A tryptophan on a β-strand stands out in this site on small ribosomal subunit protein bS6 from the Microgenomates group, a site formed mainly by strands, with nearby helix and loop residues. A nanobody directed at this surface was varied, and each variant was compared with the parent sequence, the best design up to that point. All structures and binding effects described here, however plausible, were computed and not measured.

Target sequence: MINTFPFVMIITMRSYELTLILNAGLDKSSQEKVLTKIKKIIDDSGGKMGKVEEWGKRQLSYPIKKQKEGVYLLLTLELEGKEAKKIEEKLKLEESVLRHLLIRKE

Starting nanobody: EVQLVESGGGLVQTGDSLRLSCAASGSTSDIPLMAWFRQAPGKQRELVARVVFEDLIEYADFAKVRFTISRDTAKQTVYLQMSSLRPEDTAVYYCAVGQSIGRYWGQGTQVTVSS

Here is the predicted structure of the unmutated complex.
Amino acid sequence: MINTFPFVMIITMRSYELTLILNAGLDKSSQEKVLTKIKKIIDDSGGKMGKVEEWGKRQLSYPIKKQKEGVYLLLTLELEGKEAKKIEEKLKLEESVLRHLLIRKE
Amino acid sequence: EVQLVESGGGLVQTGDSLRLSCAASGSTSDIPLMAWFRQAPGKQRELVARVVFEDLIEYADFAKVRFTISRDTAKQTVYLQMSSLRPEDTAVYYCAVGQSIGRYWGQGTQVTVSS
Repeated sequence: MINTFPFVMIITMRSYELTLILNAGLDKSSQEKVLTKIKKIIDDSGGKMGKVEEWGKRQLSYPIKKQKEGVYLLLTLELEGKEAKKIEEKLKLEESVLRHLLIRKE
Repeated sequence: EVQLVESGGGLVQTGDSLRLSCAASGSTSDIPLMAWFRQAPGKQRELVARVVFEDLIEYADFAKVRFTISRDTAKQTVYLQMSSLRPEDTAVYYCAVGQSIGRYWGQGTQVTVSS
């Protein structure tokens, strides 16, 4: 008897790198709340947020949302590839996120 | 879709300098990550340098003293200034830009450094 599993789409989790520029006017508590929100966005997509690297406050080359400075963060993520665009759309809605760049690490 | 064209490669002598250029064309108005990679014969492609958001720059260890990455956002162009070239820098140099689903690559430009 051949016991065949149904065709199972191999759900391939990929490593991603997410660079964020946050509003520099946020205090530490508010930054943590923004990170918690981002973690929820990732978790709800079935992904996993990993290491968070703080790159510090830096001057922007041009103002973004009237801010001349931003707080740079680098996050590692594990995501299903099809979720990446959805996550980017949700990040665009976050007022405290001035810019984001989500890149698949390969 | 972004198209990338590298230029500036060639044959040079040990100790020479060379400036690579990469122009991006296509429908994108914002290219937040631009980078240079290289691949020597028989080796894996490796990062040389990248710039994120105009001012966050990362260099490979072998490049951080001798190479300088820069970009001209208005021209959608990234440059790699290479100084004190050595035969081990011989490789095809690739321009890349990053997006959420992967990277777009140029065709490569050959750099050959003779003794």

Numbering runs sequentially along each chain and follows no antibody scheme. All replacements were in the nanobody.

## Variant 1: L56N

L56N in CDR2 was predicted to be severely damaging. Leu56 had rested against the target's Trp55 and Tyr72, whereas the asparagine variant could not be placed reliably. A polar amide probably made a poor substitute for hydrocarbon against these rings.

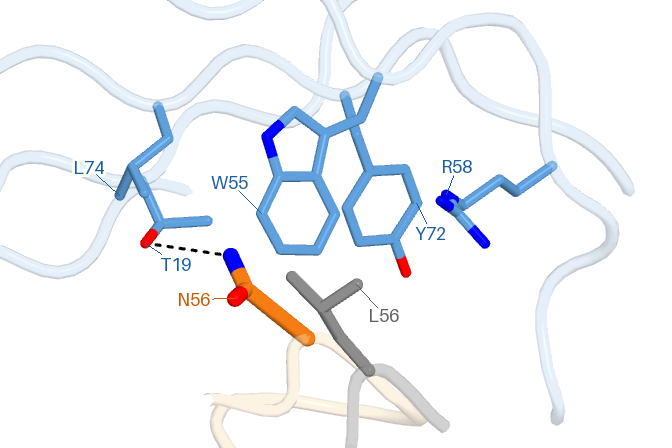
L56N near target Trp55 and Tyr72, with the old side chain gray, the new one orange and target residues blue. The close-ups each come from a single predicted structure, whose polar contacts are dashed; the text follows the consensus of the predictions, so the two can differ.

## Variant 2: L56I

L56I was predicted to be tolerated, without clear gain. Isoleucine kept both contacts with target Trp55 and Tyr72, suggesting that hydrophobic character mattered more than branching. Leucine was retained.

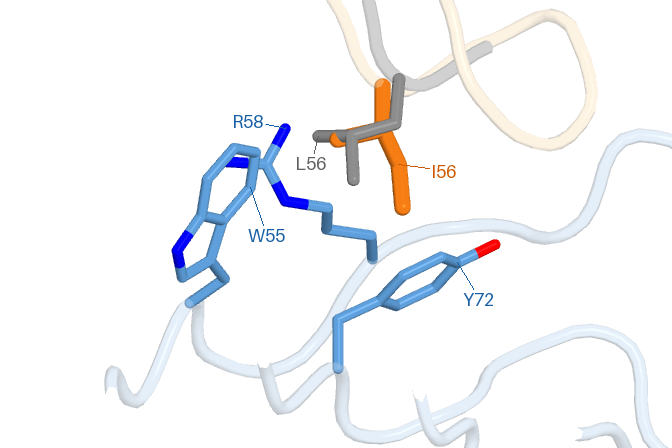
L56I with target Trp55, Arg58 and Tyr72.

## Variant 3: S100M

The CDR3 replacement S100M was computed to be neutral. A hydrogen bond to target Glu88 gave way to packing along helix residues Ala84, Lys85 and Glu88, while binder Leu33 lost contact with target Leu101. These changes may have cancelled out, and serine stayed.

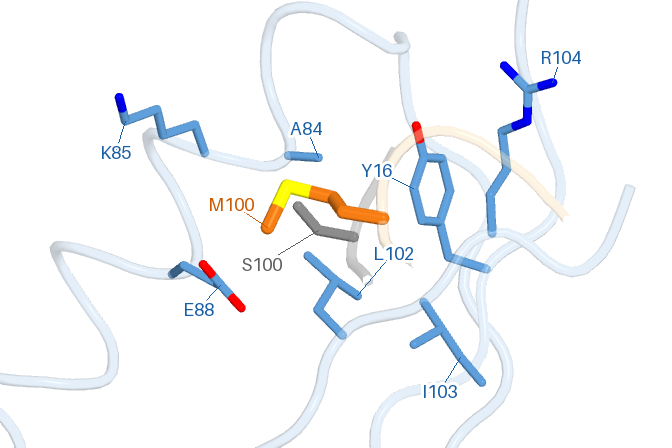
S100M with target Ala84, Lys85 and Glu88.

## Variant 4: G98D

G98D in CDR3 was predicted to be harmless but no improvement. Glycine had only grazed target Leu101 and Ile103. Aspartate lay against Ile103, a nonpolar partner with little to offer a carboxylate, and was not adopted.

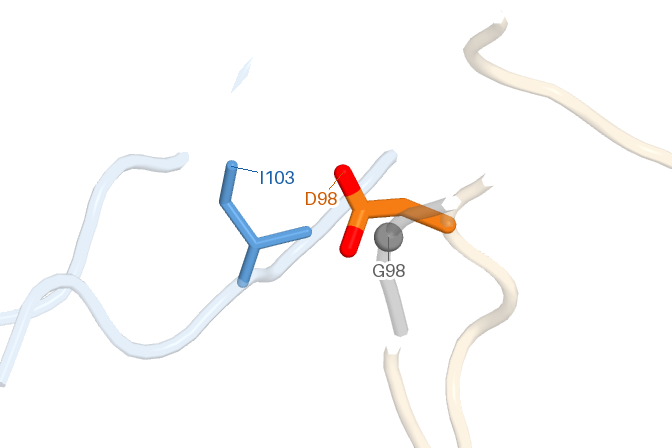
G98D beside target Ile103.

## Variant 5: F53L

F53L in CDR2 was predicted to diminish binding. Phe53 had spanned target Thr19, Ile21, Tyr72, Arg99 and Leu101, and with leucine no dependable arrangement emerged. The broad ring probably covered this patch better than a smaller aliphatic group could.

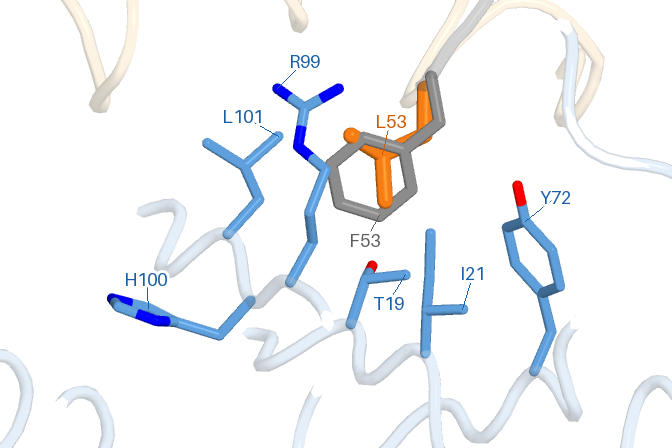
F53L among target Thr19, Ile21, Tyr72, Arg99 and Leu101.

## Variant 6: V52S

With V52S in CDR2, the nanobody was far less likely to bind, by the model. Valine had sat against target Thr19, but the serine variant's position was uncertain. A small hydroxyl side chain presumably removed useful nonpolar contact.

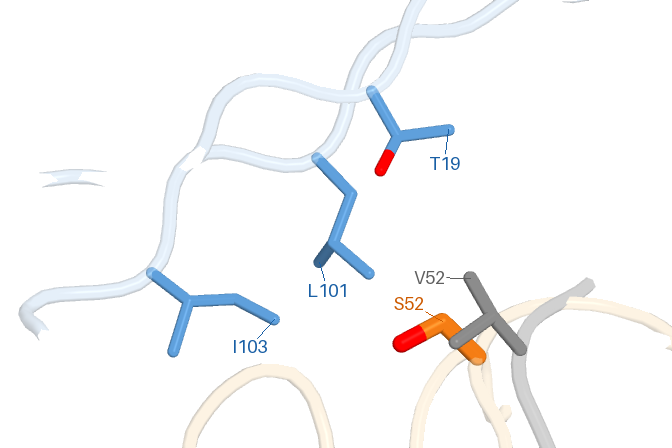
V52S with target Thr19, Leu101 and Ile103.

## Variant 7: V52I

V52I was predicted to be advantageous and entered the parent sequence. Isoleucine met the same target residue as valine, Thr19. Its extra carbon may have filled the space more snugly, consistent with the opposite effect of serine.

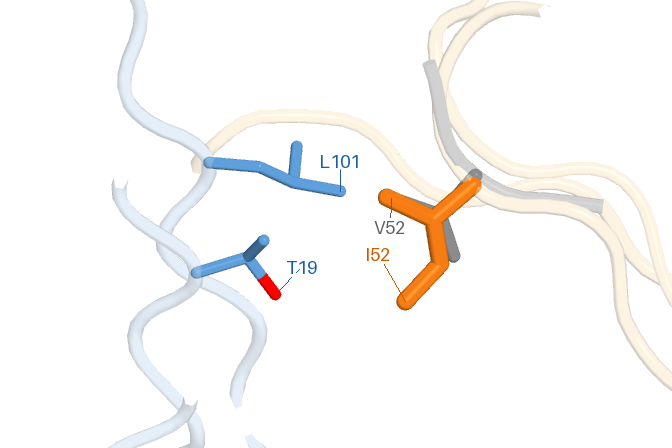
V52I with target Thr19 and Leu101.

## Variant 8: F53E

F53E was computed to be strongly unfavorable. In the updated parent sequence, Phe53 touched target Ile21, Arg99 and Leu101, while glutamate left the complex without a credible geometry. Any attraction to Arg99 apparently could not offset losing the ring and placing a charge near hydrophobic residues.

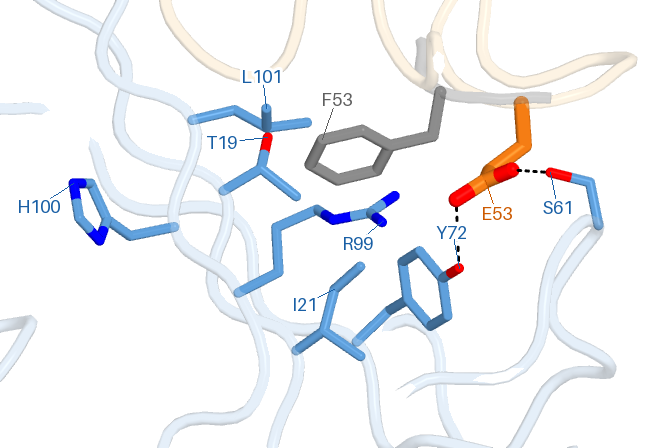
F53E with target Ile21, Arg99 and Leu101.

## Variant 9: E58L

E58L in CDR2 was predicted to be harmful. Glu58 had lain against target Trp55, and the leucine variant could not be positioned with confidence. Although leucine often suits an aromatic neighbor, this position may have needed a longer side chain with a polar tip.

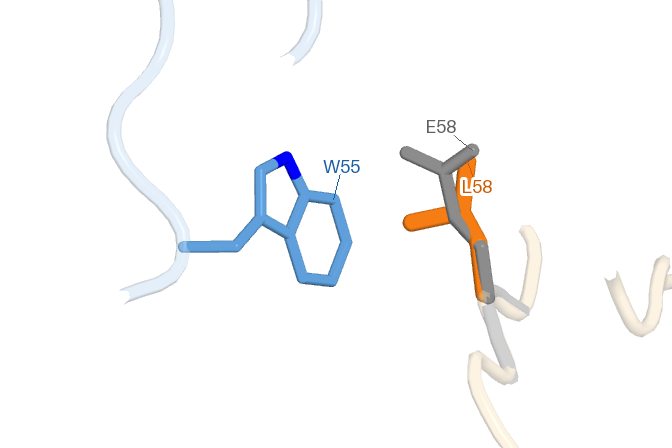
E58L beside target Trp55, with the variant laid onto the earlier design's pose.

## Variant 10: E54Y

E54Y in CDR2 was predicted to be tolerated, leaving the parent sequence unchanged. Glutamate had touched target Ser61 and formed a salt bridge with Arg99, whereas tyrosine leaned on Tyr62. Binder Phe53 also reached target His100, and binder Asp55 met Ser61 and hydrogen-bonded to its backbone, perhaps compensating for the lost charge pair.

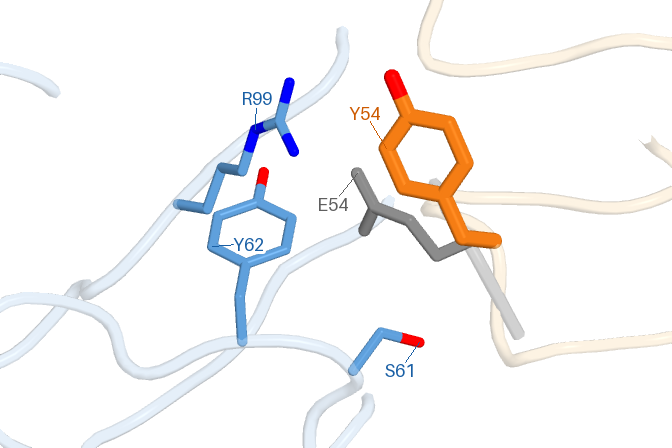
E54Y with target Ser61, Tyr62 and Arg99.

## Variant 11: E58Q and I101L

Together, E58Q in CDR2 and I101L in CDR3 were predicted to boost binding, and both were carried forward. Gln58 preserved the contact with target Trp55. Binder Ile101 had touched only target Ala84, but leucine also reached Lys85, Glu88 and Leu102, with a backbone-to-backbone hydrogen bond to Leu102. Binder Phe53 gained target His100. The broader CDR3 contact was a plausible cause, although neither replacement was tested alone.

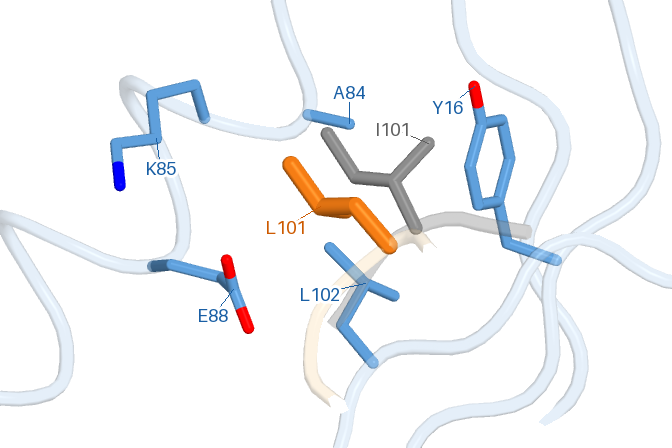
I101L with target Ala84, Lys85, Glu88 and Leu102.

## Variant 12: G102R

G102R in CDR3 was predicted to be helpful and joined the parent sequence. Neither glycine nor arginine touched the target consistently, so the contacts did not explain the gain.

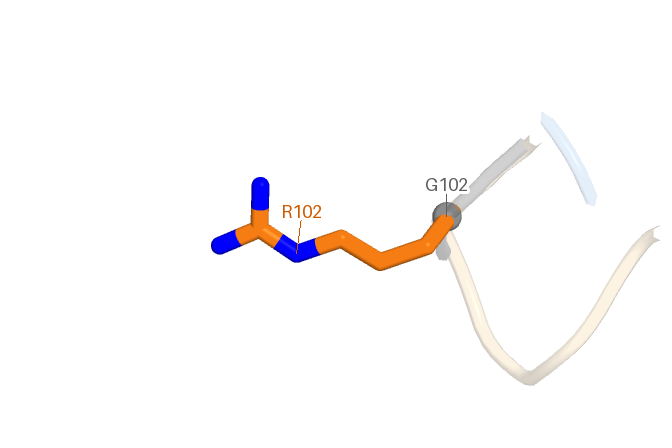
G102R, with no target residue close enough to be drawn.

## Variant 13: R103I

R103I in CDR3 was computed to make little difference and was not kept. Arginine had contacted target Ile103 and Glu106, while isoleucine merely brushed Arg104. Binder Leu33 lost target Ile103, and framework Trp105 lost target Glu106, suggesting that these contacts were dispensable.

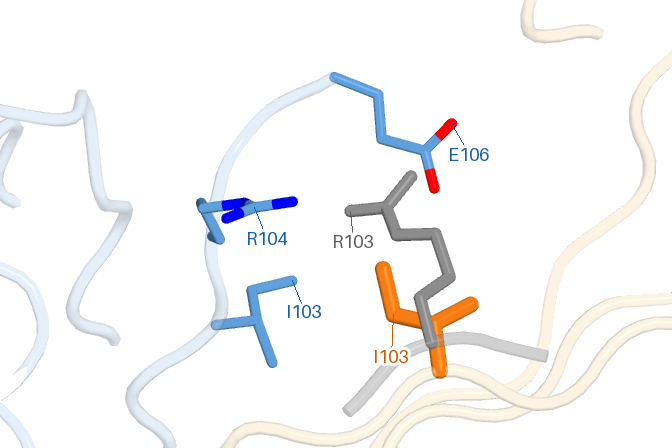
R103I with target Ile103, Arg104 and Glu106.

## Variant 14: G98I

G98I was computed to be unfavorable. Isoleucine pressed against target Ile103, which glycine had scarcely reached. However, the hydrogen bonds from binder Ser100 to target Glu88 and from binder Leu101 to target Leu102 disappeared, as did the contact of binder Trp105 with target Glu106. Since aspartate had been tolerated in an earlier parent sequence, the bulkier, β-branched isoleucine may have displaced the loop.

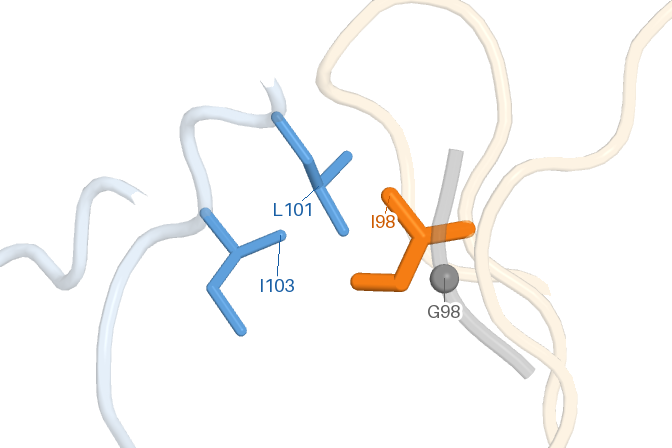
G98I with target Leu101 and Ile103.

## Variant 15: F53D and L101V

The combination of F53D and L101V was predicted to be damaging. Asp53 exchanged the ring's broad packing for a salt bridge with target Arg99, while binder Asp30 and Glu54 lost theirs. Val101 kept all of leucine's contacts. Binder Leu56, Ser100 and Arg103 gained contacts with target Arg58, Lys85 and Glu17, respectively. Earlier results made loss of the ring the likelier cause, but the two effects were not separated.

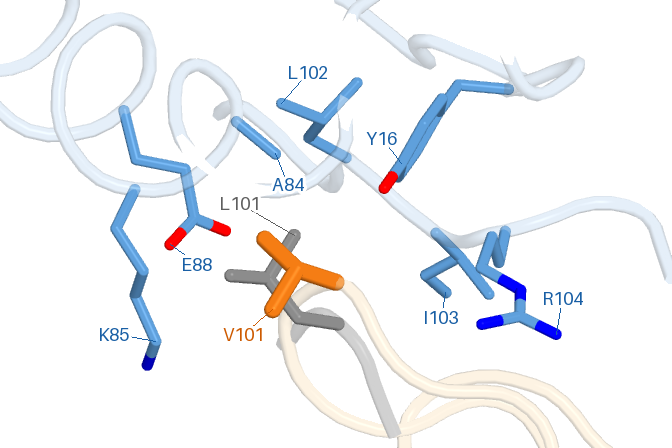
L101V with target Ala84, Lys85, Glu88 and Leu102.

## Variant 16: L33M

L33M in CDR1 was predicted to be harmless, without benefit, so leucine remained. Leucine had touched target Leu101 and Ile103, and methionine kept only Ile103. Binder Arg103 gained a salt bridge to target Glu17, along with packing against target Lys105 and a hydrogen bond to its backbone, possibly balancing the loss.

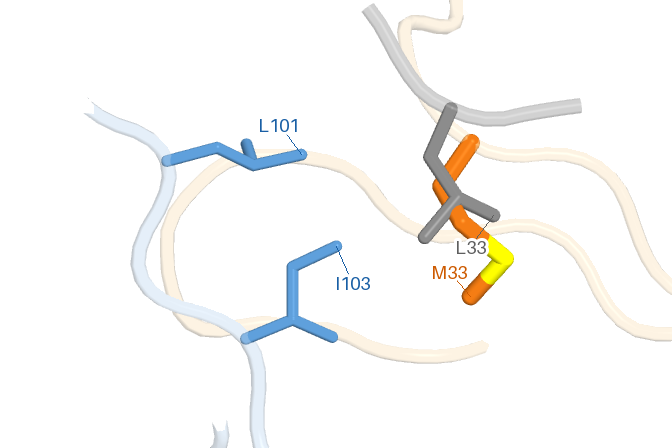
L33M with target Leu101 and Ile103.

## Variant 17: L101W

L101W left the nanobody less likely to bind, by the model. Tryptophan retained leucine's contacts and added a backbone hydrogen bond with target Arg104. However, binder Leu33 lost target Ile103, and binder Ser100 lost its bond to target Glu88. The large indole may have been accommodated at its neighbors' expense.

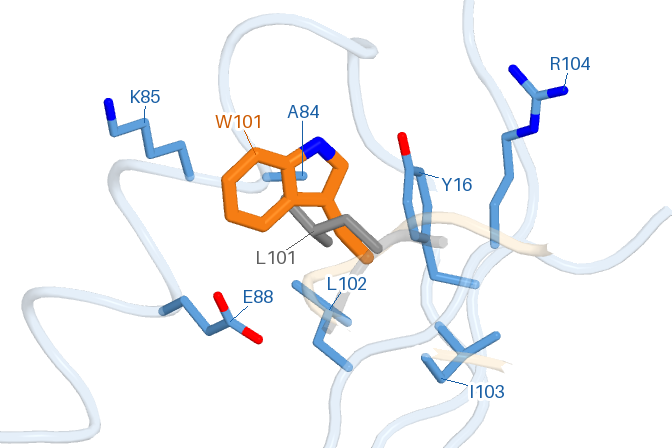
L101W with target Ala84, Lys85, Glu88, Leu102 and Arg104.

## Variant 18: E54G

E54G was predicted to be tolerated but was not adopted. Glycine gave up the salt bridge with target Arg99 and only skimmed Ser61, while binder Asp55 gained contacts with Leu60 and Ser61, including a hydrogen bond to the Ser61 backbone. As with tyrosine, the neighboring residue appeared to compensate.

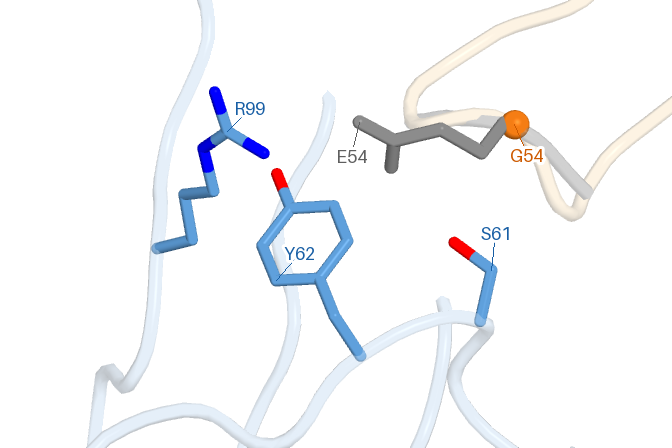
E54G with target Ser61, Tyr62 and Arg99.

## Variant 19: D55T

D55T in CDR2 was predicted to be advantageous and was kept. Threonine preserved aspartate's hydrogen bond to target Tyr72. Binder Glu54 gained a hydrogen bond to target Ser61, and binder Arg103 a salt bridge with target Glu106. Removing a negative charge beside Glu54 may have helped the loop settle.

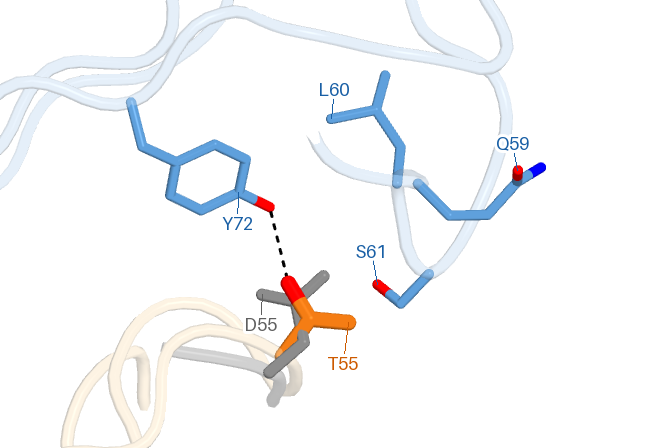
D55T with target Gln59, Leu60, Ser61 and Tyr72.

## Final design

Variant 19 was the best design overall, combining V52I, D55T, E58Q, I101L and G102R. It was predicted to be far more favorable than the starting nanobody, and its interface was modelled with confidence.

Final nanobody: EVQLVESGGGLVQTGDSLRLSCAASGSTSDIPLMAWFRQAPGKQRELVARVIFETLIQYADFAKVRFTISRDTAKQTVYLQMSSLRPEDTAVYYCAVGQSLRRYWGQGTQVTVSS

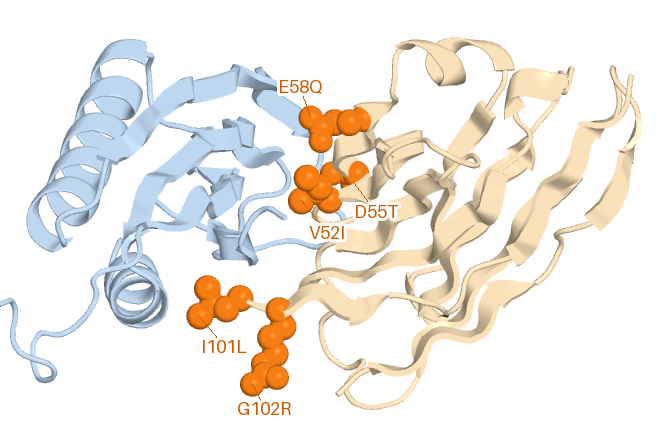
The final complex, with the target pale blue, the binder pale orange and side chains that differ from the start as orange spheres.

## What the predictions favored

The predictions favored a hydrophobic CDR2 against the target's strands: isoleucine at binder position 52 on Thr19, phenylalanine at 53 across the patch around Ile21, Arg99 and Leu101, and leucine or isoleucine at 56 against Trp55 and Tyr72. Neutral polar residues suited the neighboring positions, with threonine at 55 bonding to Tyr72 and glutamine at 58 beside Trp55.

In CDR3, they favored leucine at 101, lying along the target helix and pairing with the backbone of target Leu102, although it was introduced only together with Gln58. Arginine at 102 was preferred for reasons that remained unclear. Binder positions 33, 54, 100 and 103 accepted the alternatives tried. Salt bridges from binder Asp30 to target Arg99 and from binder Arg50 to target Glu17 were present in the final model, but neither binder residue was varied.

The predictions argued against small polar residues at binder positions 52 and 56, leucine or an acid in place of Phe53, leucine at 58, and bulk that disturbed CDR3, such as isoleucine at 98 or tryptophan at 101.